# Reading a nanobody interface on a TIGR03809 family protein

The target is a TIGR03809 family protein from Pseudolabrys taiwanensis, possibly a single domain of it. Its binding site is helical and mixes arginines with aromatic and aliphatic side chains. The binder is a nanobody with three variable loops, CDR1 to CDR3.

Target sequence: MVTDPFMAAFSRFSIEASARQWHALAERRVAAYLDMYRSGRWRHYYASQEEFAARMLDVIKVAKAFQQISGGPAPVLPDIQDVFREAA

Starting nanobody: QVQLVQSGGGLVQAGGSLRLSCAASVRISSLDYIGWYRQAPGKQRELVADITSDGRTFYADSGKGRFTISRDNAKNTVYLQMNRLKPEDTAVYYCHAWGDLPFMTEAWGQGTQVTVSS

Predicted structure:
């Protein structure tokens, strides 16, 4: 039984596409968010670091879900707390 | 799948202006980010400007004060107005977008050459 609307959408999405391609896209998107943070550019898009972190976490959750479906190696994804430890 | 079709570009003398257009196959309000990268010969592709679904913008230092990104939701089109062009702005310009979660859609336009002569 699917009790999470996010997971329901994810399941439908993976049926229609190659899981490996979507995992690779998700990792590129995580990398783009890391660049956004490291460069300071995130301040132009988000009102607070908390808001940015929540979005970053959503991206990471989607990436992990794709990795689990693909059956590939453990993800090389950042710990969100490690990302924000430096300046906060 | 998001498709991005570019128009505009061309040859212009330094100090001139160009307007680039990028038409999306979906409503641009349903994209996380849409904007422009550029790549000069022998250089890495770099972000120029982008705009979020709620209208927030970013401009890279190379074009800040000279470039303006805008969108027309009725036409599903994003524009980059480039003023006071310099030879250093010579590059292939690419429209780029990320789709909204949970979809991890990434799209690139076909590229358009901008050449600024001195």
């Amino acid at each position: 039984m699917v009790t999470d609307p996010f997971m329901a959408a994810f399941s439908r999405f993976s049926i229609e596409a190659s899981a490996r391609q979507w995992h690779a896209l998700a990792e590129r998107r995580v990398a783009a968010y890391l660049d956004m943070y490291r460069s300071g550019r995130w301040r132009h898009y988000y009102a607070s670091q908390e808001e940015f972190a929540a979005r970053m976490l959503d991206v990471i959750k989607v990436a992990k879900a794709f990795q689990q479906i693909s059956g590939g190696p453990a993800p090389v994804l950042p710990d969100i707390q490690d990302v924000f430890r430096e300046a906060a | 799948q998001v498709q991005l079709v570019q128009s505009g570009g061309g040859l212009v003398q330094a100090g001139g202006s160009l307007r680039l257009s990028c038409a999306a196959s979906v409503r641009i309000s349903s994209l996380d980010y849409i904007g422009w990268y550029r790549q000069a010969p022998g250089k890495q592709r770099e972000l120029v400007a982008d705009i979020t679904s709620d209208g927030r913008t970013f401009y890279a230092d190379s074009g800040k004060g000279r470039f303006t990104i805008s969108r027309d939701n009725a036409k599903n089109t994003v524009y980059l107005q480039m003023n006071r062009l310099k030879p250093e702005d010579t590059a292939v310009y690419y429209c780029h977008a990320w789709g909204d979660l949970p979809f991890m859609t990434e799209a690139w336009g076909q590229g358009t050459q901008v050449t600024v002569s001195s």

Every structure and binding effect here is computed rather than measured. Numbering runs sequentially along each chain, not by an antibody scheme. Mutated residues belong to the binder, and the residues they touch belong to the target. Each mutant is made from, and compared with, the best design so far, called the working design.

## Tyr33 to Phe, Arg56 to Lys, Asp100 to Glu

Problem: In CDR1, Tyr33 packs against Met36 and Tyr45 and hydrogen-bonds to Tyr46. Arg56 in CDR2 rests on Tyr45, and Asp100 in CDR3 forms a salt bridge with Arg55. How does this mutant's predicted affinity compare with the starting design's?

Solution: It outperforms the start in the prediction and becomes the working design. Phe33 and Lys56 keep the packing, but the hydrogen bond goes and Glu100 has no steady partner. Binder Leu101 trades Arg55 for Arg29. The lost polar links seem dispensable, though the contacts do not explain the gain.

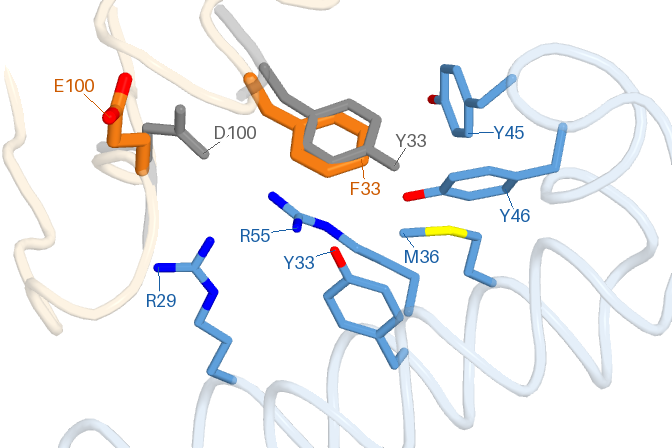
Tyr33 to Phe and Asp100 to Glu near target Met36, Tyr45, Tyr46 and Arg55, with old side chains gray, new ones orange and target residues blue. These views use one predicted model apiece and draw its polar contacts as dashes; some don't hold up in repeat predictions, and the text doesn't count them.

## Phe33 to Ser, Phe58 to Asn

Problem: Phe33 lies against Met36 and Tyr45, while Phe58 in CDR2 covers Arg41, His44 and Tyr45. Can you order this mutant without worrying about losing binding?

Solution: No, predicted binding drops sharply, and no reliable pose emerges. Small polar side chains probably cannot replace the broad surface these rings offer around target Tyr45.

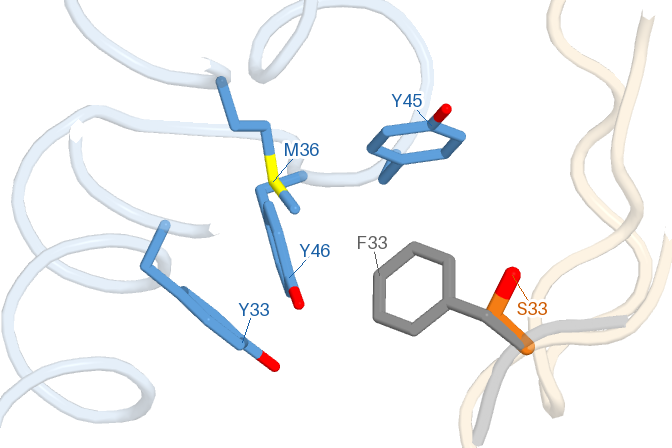
Phe33 to Ser, overlaid on the earlier pose near target Met36 and Tyr45.

## Phe58 to Leu, Thr105 to Ile, Glu106 to Ser

Problem: Phe58 contacts Arg41, His44 and Tyr45. In CDR3, Thr105 grazes Arg29, and Glu106 touches Leu25 and pairs with Arg28. What is the verdict?

Solution: Strongly detrimental to predicted binding, with no dependable placement. A flat ring and a salt-bridging carboxylate vanish together, and either loss could matter.

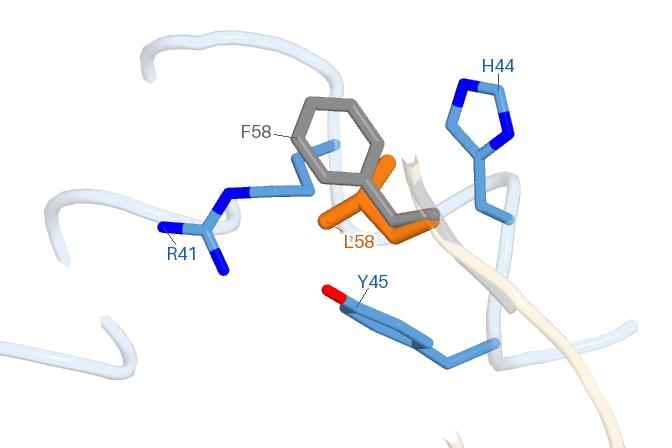
Phe58 to Leu, overlaid near target Arg41, His44 and Tyr45.

## Phe58 to Ile, Pro102 to Gly, Met104 to Ala

Problem: Phe58 sits on Arg41, His44 and Tyr45. In CDR3, Pro102 touches Val62, and Met104 reaches Trp22, Leu25, Ala26, Arg29, Val59 and Val62. How would these mutations change engagement with the target?

Solution: They greatly weaken modelled engagement. The binder adopts a different pose, where Ile58 and Ala104 lack steady contacts and Gly102 only brushes Arg29. Alanine is probably too short for methionine's hydrophobic patch, and glycine may loosen the loop.

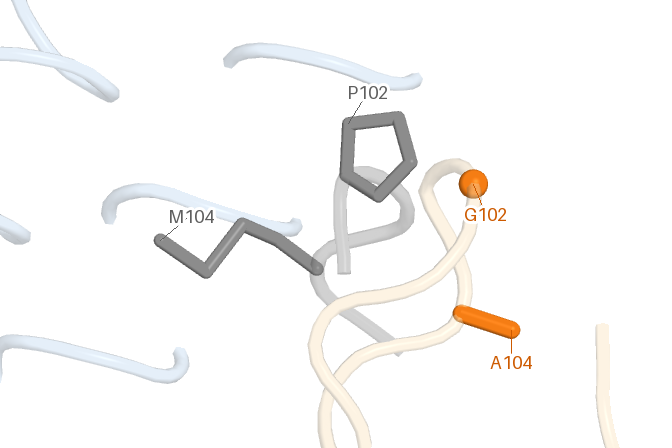
Met104 to Ala and Pro102 to Gly, with the old binder overlaid on the new pose.

## Leu101 to Phe, Thr105 to Lys

Problem: Leu101 in CDR3 packs against Arg29, Asp58, Val59 and Val62, while Thr105 skims Arg29. Does this mutant bind more tightly than the working design?

Solution: Yes, it is predicted to bind more tightly, and it becomes the working design. Phe101 keeps leucine's partners and adds Arg55, while Lys105 only grazes Leu25 and Arg29. Target Arg29 gains a hydrogen bond to the binder's Phe103 backbone but loses its links to binder Asp32 and Gly99. Binder Met104 gains Phe66 and releases Val59. A ring plausibly suits a spot lined with valines and arginines, although Phe101 is not tested alone.

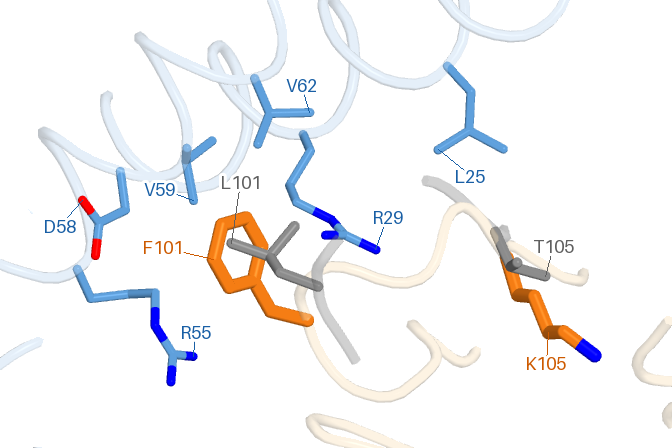
Leu101 to Phe and Thr105 to Lys near target Leu25, Arg29, Arg55, Val59 and Val62.

## Asp50 to Tyr, Phe101 to His, Phe103 to Leu

Problem: Asp50 in CDR2 packs against and hydrogen-bonds to Tyr45. Phe101 spans Arg29, Arg55, Asp58, Val59 and Val62, and Phe103's backbone bonds to Arg29. How does the mutant's predicted affinity compare?

Solution: It falls far short of the working design's, and the predicted pose is uncertain. Tyr50 may crowd target Tyr45, while polar His101 may suit the valines poorly.

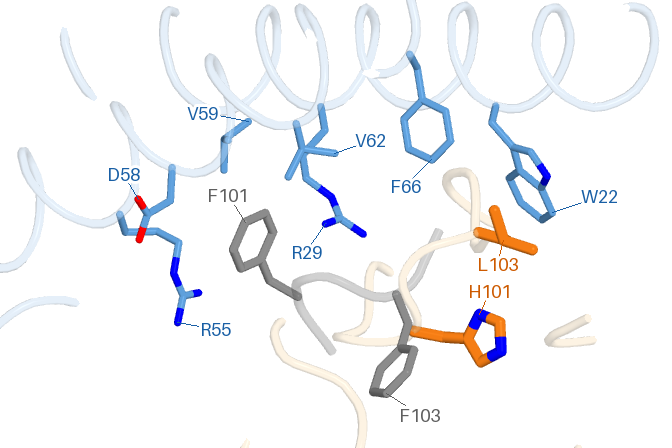
Phe101 to His and Phe103 to Leu, overlaid near target Arg29, Arg55 and Val62.

## Phe58 to Leu, Phe101 to Leu, Lys105 to Ile

Problem: Phe58 covers Arg41, His44 and Tyr45, Phe101 meets Arg29, Arg55, Asp58 and the valines, and Lys105 brushes Leu25 and Arg29. Can you order this one without risking binding?

Solution: No, binding is expected to fall steeply. In a shifted pose, Leu58 loses Arg41 and Leu101 keeps only Asp58 and Val59. New contacts, including a backbone hydrogen bond from Ile105 to Arg29, do not compensate. Both leucines lose arginine partners, suggesting that flat rings serve those residues better.

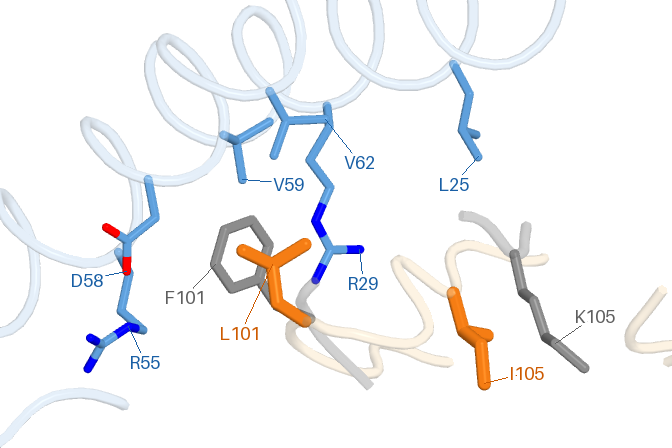
Phe101 to Leu and Lys105 to Ile near target Leu25, Arg29, Asp58 and Val59.

## Asp50 to Val, Phe101 to Trp, Met104 to Leu

Problem: Asp50 bonds to Tyr45, Phe101 lies by Arg29, Arg55 and the valines, and Met104 now touches Trp22, Leu25, Ala26 and Phe66. Your verdict?

Solution: Very detrimental in the prediction, which yields no trustworthy pose. Valine's side chain cannot hydrogen-bond, tryptophan may be too bulky, and branched leucine may fit worse than flexible methionine. These effects cannot be separated.

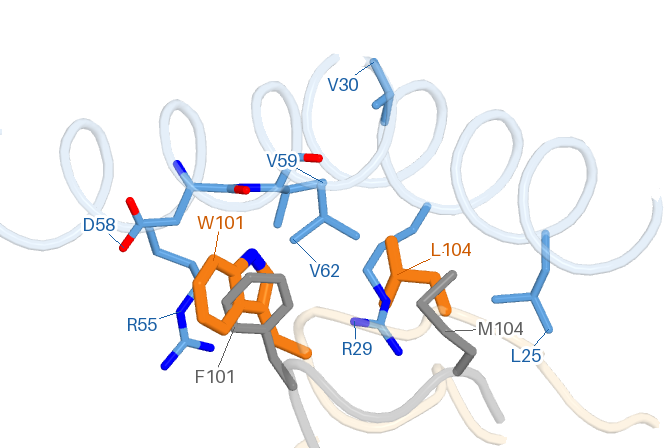
Met104 to Leu and Phe101 to Trp, overlaid near target Leu25, Arg29, Arg55 and Val62.

## Phe33 to Leu, Thr57 to Lys, Phe58 to Gln

Problem: Phe33 and Phe58 share Tyr45 and reach Met36, Arg41 and His44 between them. Thr57 in CDR2 lightly touches His44. What happens to engagement?

Solution: Modelled engagement weakens drastically, leaving no credible pose. Losing both rings is a likely cause, and Lys57 also brings positive charge toward the target's Arg41 region.

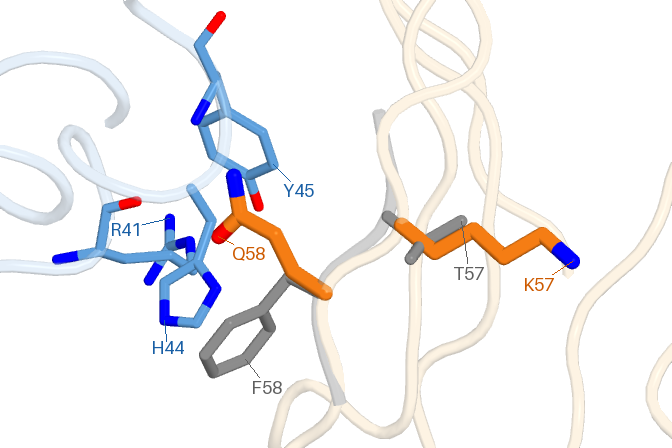
Phe58 to Gln and Thr57 to Lys, overlaid near target Arg41, His44 and Tyr45.

## Trp98 to Gly, Lys105 to Thr

Problem: Trp98 in CDR3 lies across Leu25, Arg28, Arg29 and Ala32, while Lys105 makes glancing contact with Leu25 and Arg29. Does this mutant bind more tightly?

Solution: No, it is predicted to bind far less tightly, and its placement is unresolved. Earlier designs accommodate Thr105, so suspicion falls on removing tryptophan's broad cover of the target helix.

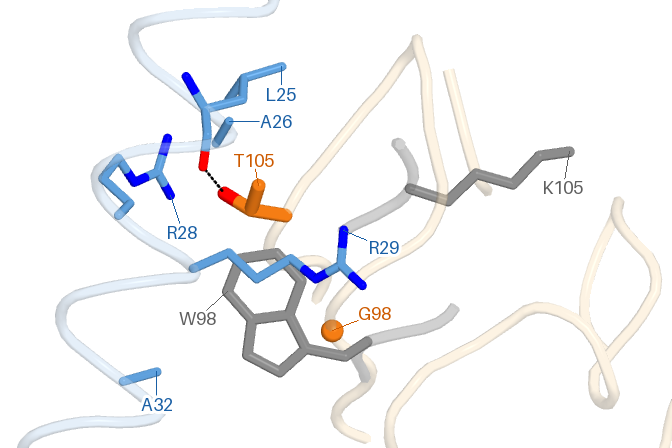
Trp98 to Gly and Lys105 to Thr near target Leu25, Arg28, Arg29 and Ala32.

## Phe33 to Tyr, Phe101 to Ile

Problem: Phe33 touches Met36 and Tyr45, and Phe101 contacts Arg29, Arg55, Asp58, Val59 and Val62. How does predicted affinity compare with the working design's?

Solution: It falls well below, with no convincing pose. The starting binder accommodates tyrosine at 33, making Ile101 the likelier culprit. Isoleucine branches close to the backbone and may lack the shape to fill this spot.

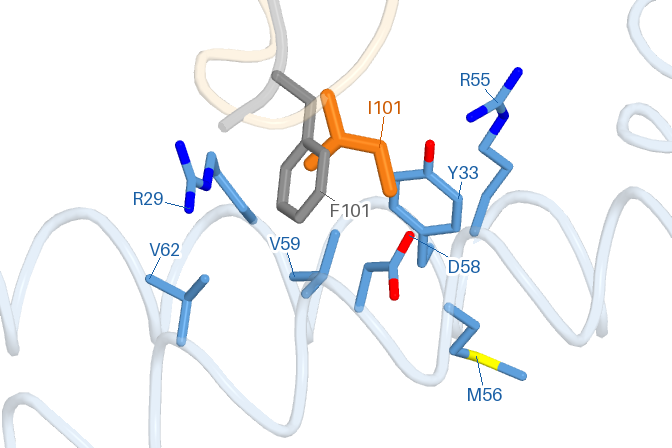
Phe101 to Ile near target Arg29, Arg55, Asp58, Val59 and Val62.

## Phe33 to Ile, Phe58 to Val

Problem: Phe33 packs against Met36 and Tyr45, and Phe58 against Arg41, His44 and Tyr45. Is this mutant safe to order?

Solution: No, predicted binding drops heavily and no pose is reliable. Both replacements are hydrophobic, so this patch seems to need aromatic shape or reach as well as greasiness.

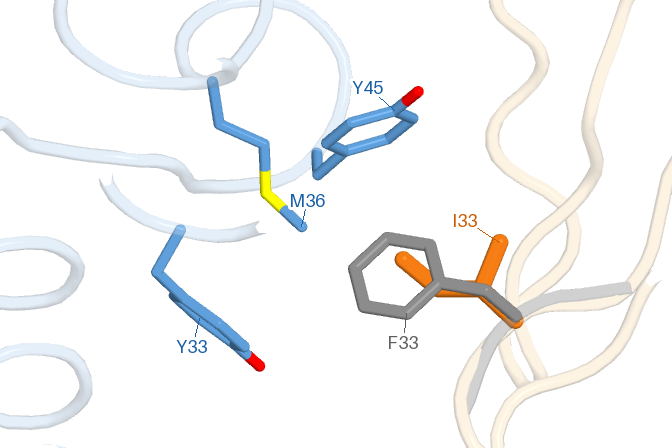
Phe33 to Ile, overlaid near target Tyr33, Met36 and Tyr45.

## Asp32 to Leu, Phe101 to Leu, Glu106 to Thr

Problem: Asp32 in CDR1 forms a salt bridge with Arg55, which Phe101 also touches along with Arg29 and the valines. Glu106 meets Leu25 and pairs with Arg28. What is the verdict?

Solution: Severely detrimental to computed binding, with no settled pose. Removing two carboxylates probably costs charge complementarity with this arginine-rich face, on top of losing the ring at 101.

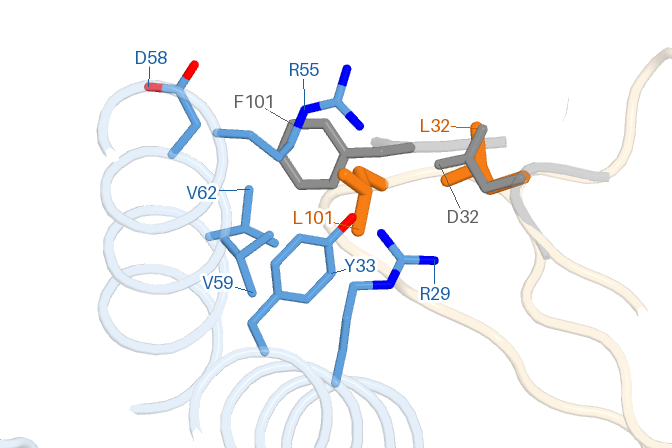
Phe101 to Leu and Asp32 to Leu, overlaid near target Arg29, Arg55 and Val59.

## Met104 to Tyr, Glu106 to Val

Problem: Met104 nestles among Trp22, Leu25, Ala26 and Phe66, and Glu106 contacts Leu25 and Arg28. How would engagement change?

Solution: Predicted engagement weakens greatly, and the binder cannot be placed with confidence. A rigid tyrosine may not fit where methionine does, and valine cannot form the salt bridge to Arg28.

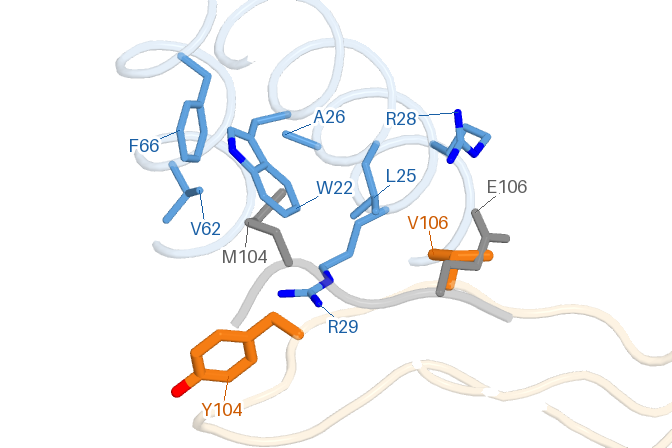
Met104 to Tyr and Glu106 to Val, overlaid near target Trp22, Leu25, Arg28 and Phe66.

## Lys56 to Arg, Phe101 to Leu

Problem: Lys56 rests on Tyr45, and Phe101 touches Arg29, Arg55, Asp58, Val59 and Val62. With both starting residues restored, is binding tighter?

Solution: No, it is predicted to be weaker. Arg56 keeps Tyr45, but Leu101 misses Arg55 and Val62. Target Arg29 regains binder Asp32 and Gly99 while losing the Phe103 backbone bond, and binder Met104 leaves Phe66. This supports a ring at 101 without isolating it. The drop is milder than in the other mutants returning to Leu101, suggesting that their additional mutations also hurt.

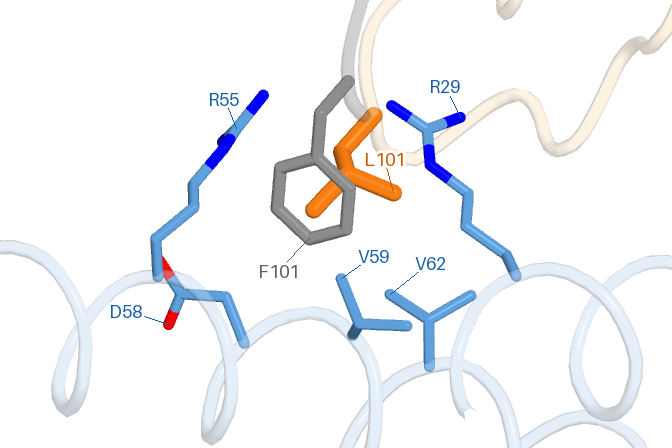
Phe101 to Leu near target Arg29, Arg55, Asp58, Val59 and Val62.

## Asp32 to Gly, Thr52 to Asn, Pro102 to Leu

Problem: Asp32 pairs with Arg55, Thr52 in CDR2 touches Tyr45, and Pro102 now just grazes Arg29. How does this mutant's predicted affinity compare?

Solution: It falls far short. The pose shifts, Gly32 has no steady partner, and Asn52 retains Tyr45. Leu102 gains Trp22, Leu25, Ala26 and Arg29, but binder Trp98 loses Leu25 and Arg28, and Phe101 loses Arg29. The new packing seems to come at the expense of established contacts.

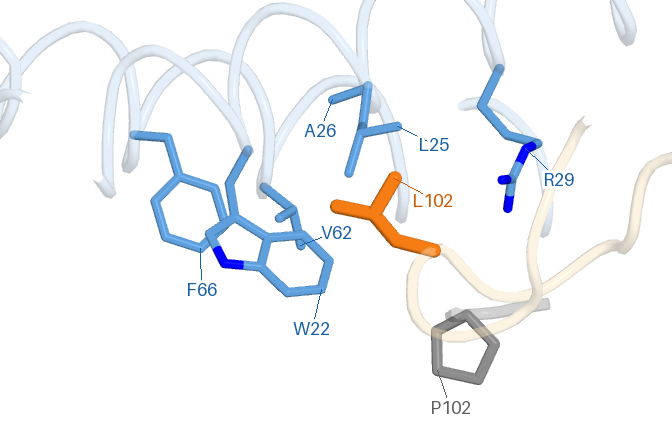
Pro102 to Leu near target Trp22, Leu25, Ala26 and Arg29, with the old binder overlaid on the new pose.

## Gly99 to Leu, Phe103 to Asn

Problem: In CDR3, Gly99 brushes Arg29, and Phe103's backbone hydrogen-bonds to it. Can you order this mutant without losing binding?

Solution: No, predicted binding drops. Neither new residue holds a steady contact. Binder Glu100 gains links to target Arg29 and Tyr33, but Asp32 loses Arg55, Trp98 loses Arg28 and Phe101 loses Arg29. The mutated positions may matter mainly by shaping the loop.

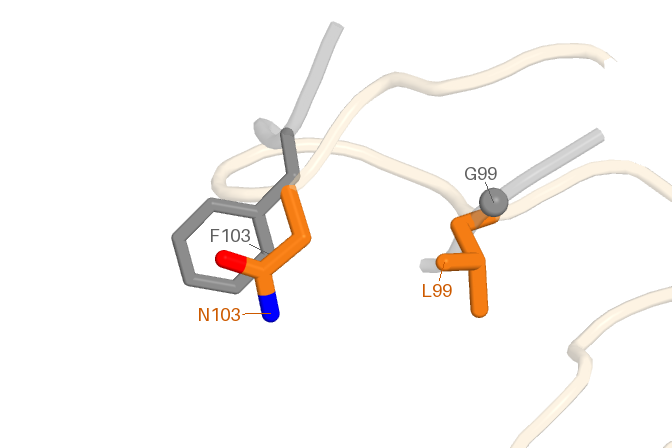
Phe103 to Asn and Gly99 to Leu in the binder.

## What this target wants from a binder

The best design carries Tyr33 to Phe, Arg56 to Lys, Asp100 to Glu, Leu101 to Phe and Thr105 to Lys. It is predicted to bind far better than the start, with a confidently modelled interface.

Final nanobody: QVQLVQSGGGLVQAGGSLRLSCAASVRISSLDFIGWYRQAPGKQRELVADITSDGKTFYADSGKGRFTISRDNAKNTVYLQMNRLKPEDTAVYYCHAWGEFPFMKEAWGQGTQVTVSS

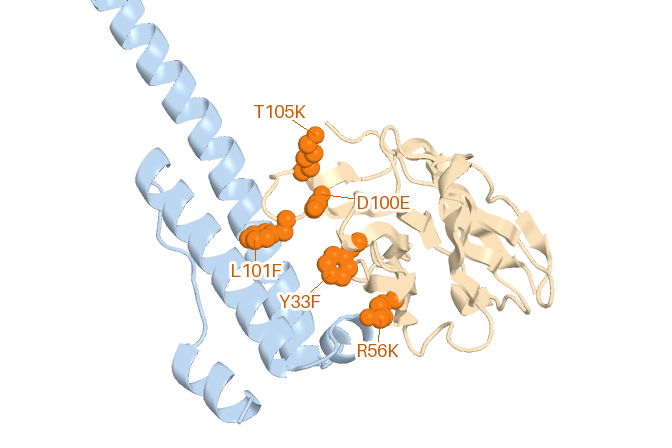
The final complex, with the target pale blue, the binder pale orange and side chains that differ from the start as orange spheres.

Around target Tyr45, the predictions favor phenylalanines at binder positions 33 and 58, supported by a hydrogen bond from Asp50 and packing from Thr52 and Lys56. In CDR3, they favor broad Trp98 over target Leu25 to Ala32, Phe101 against Arg29, Arg55, Val59 and Val62, and flexible Met104 beside Trp22 and Phe66. Acidic side chains at binder 32 and 106 complement target Arg55 and Arg28.

The predictions disfavor replacing those rings with aliphatic or polar side chains, removing those acids, or disturbing the loop at Gly99, Pro102 and Phe103. Because every mutant combines mutations, these preferences are inferences rather than isolated effects.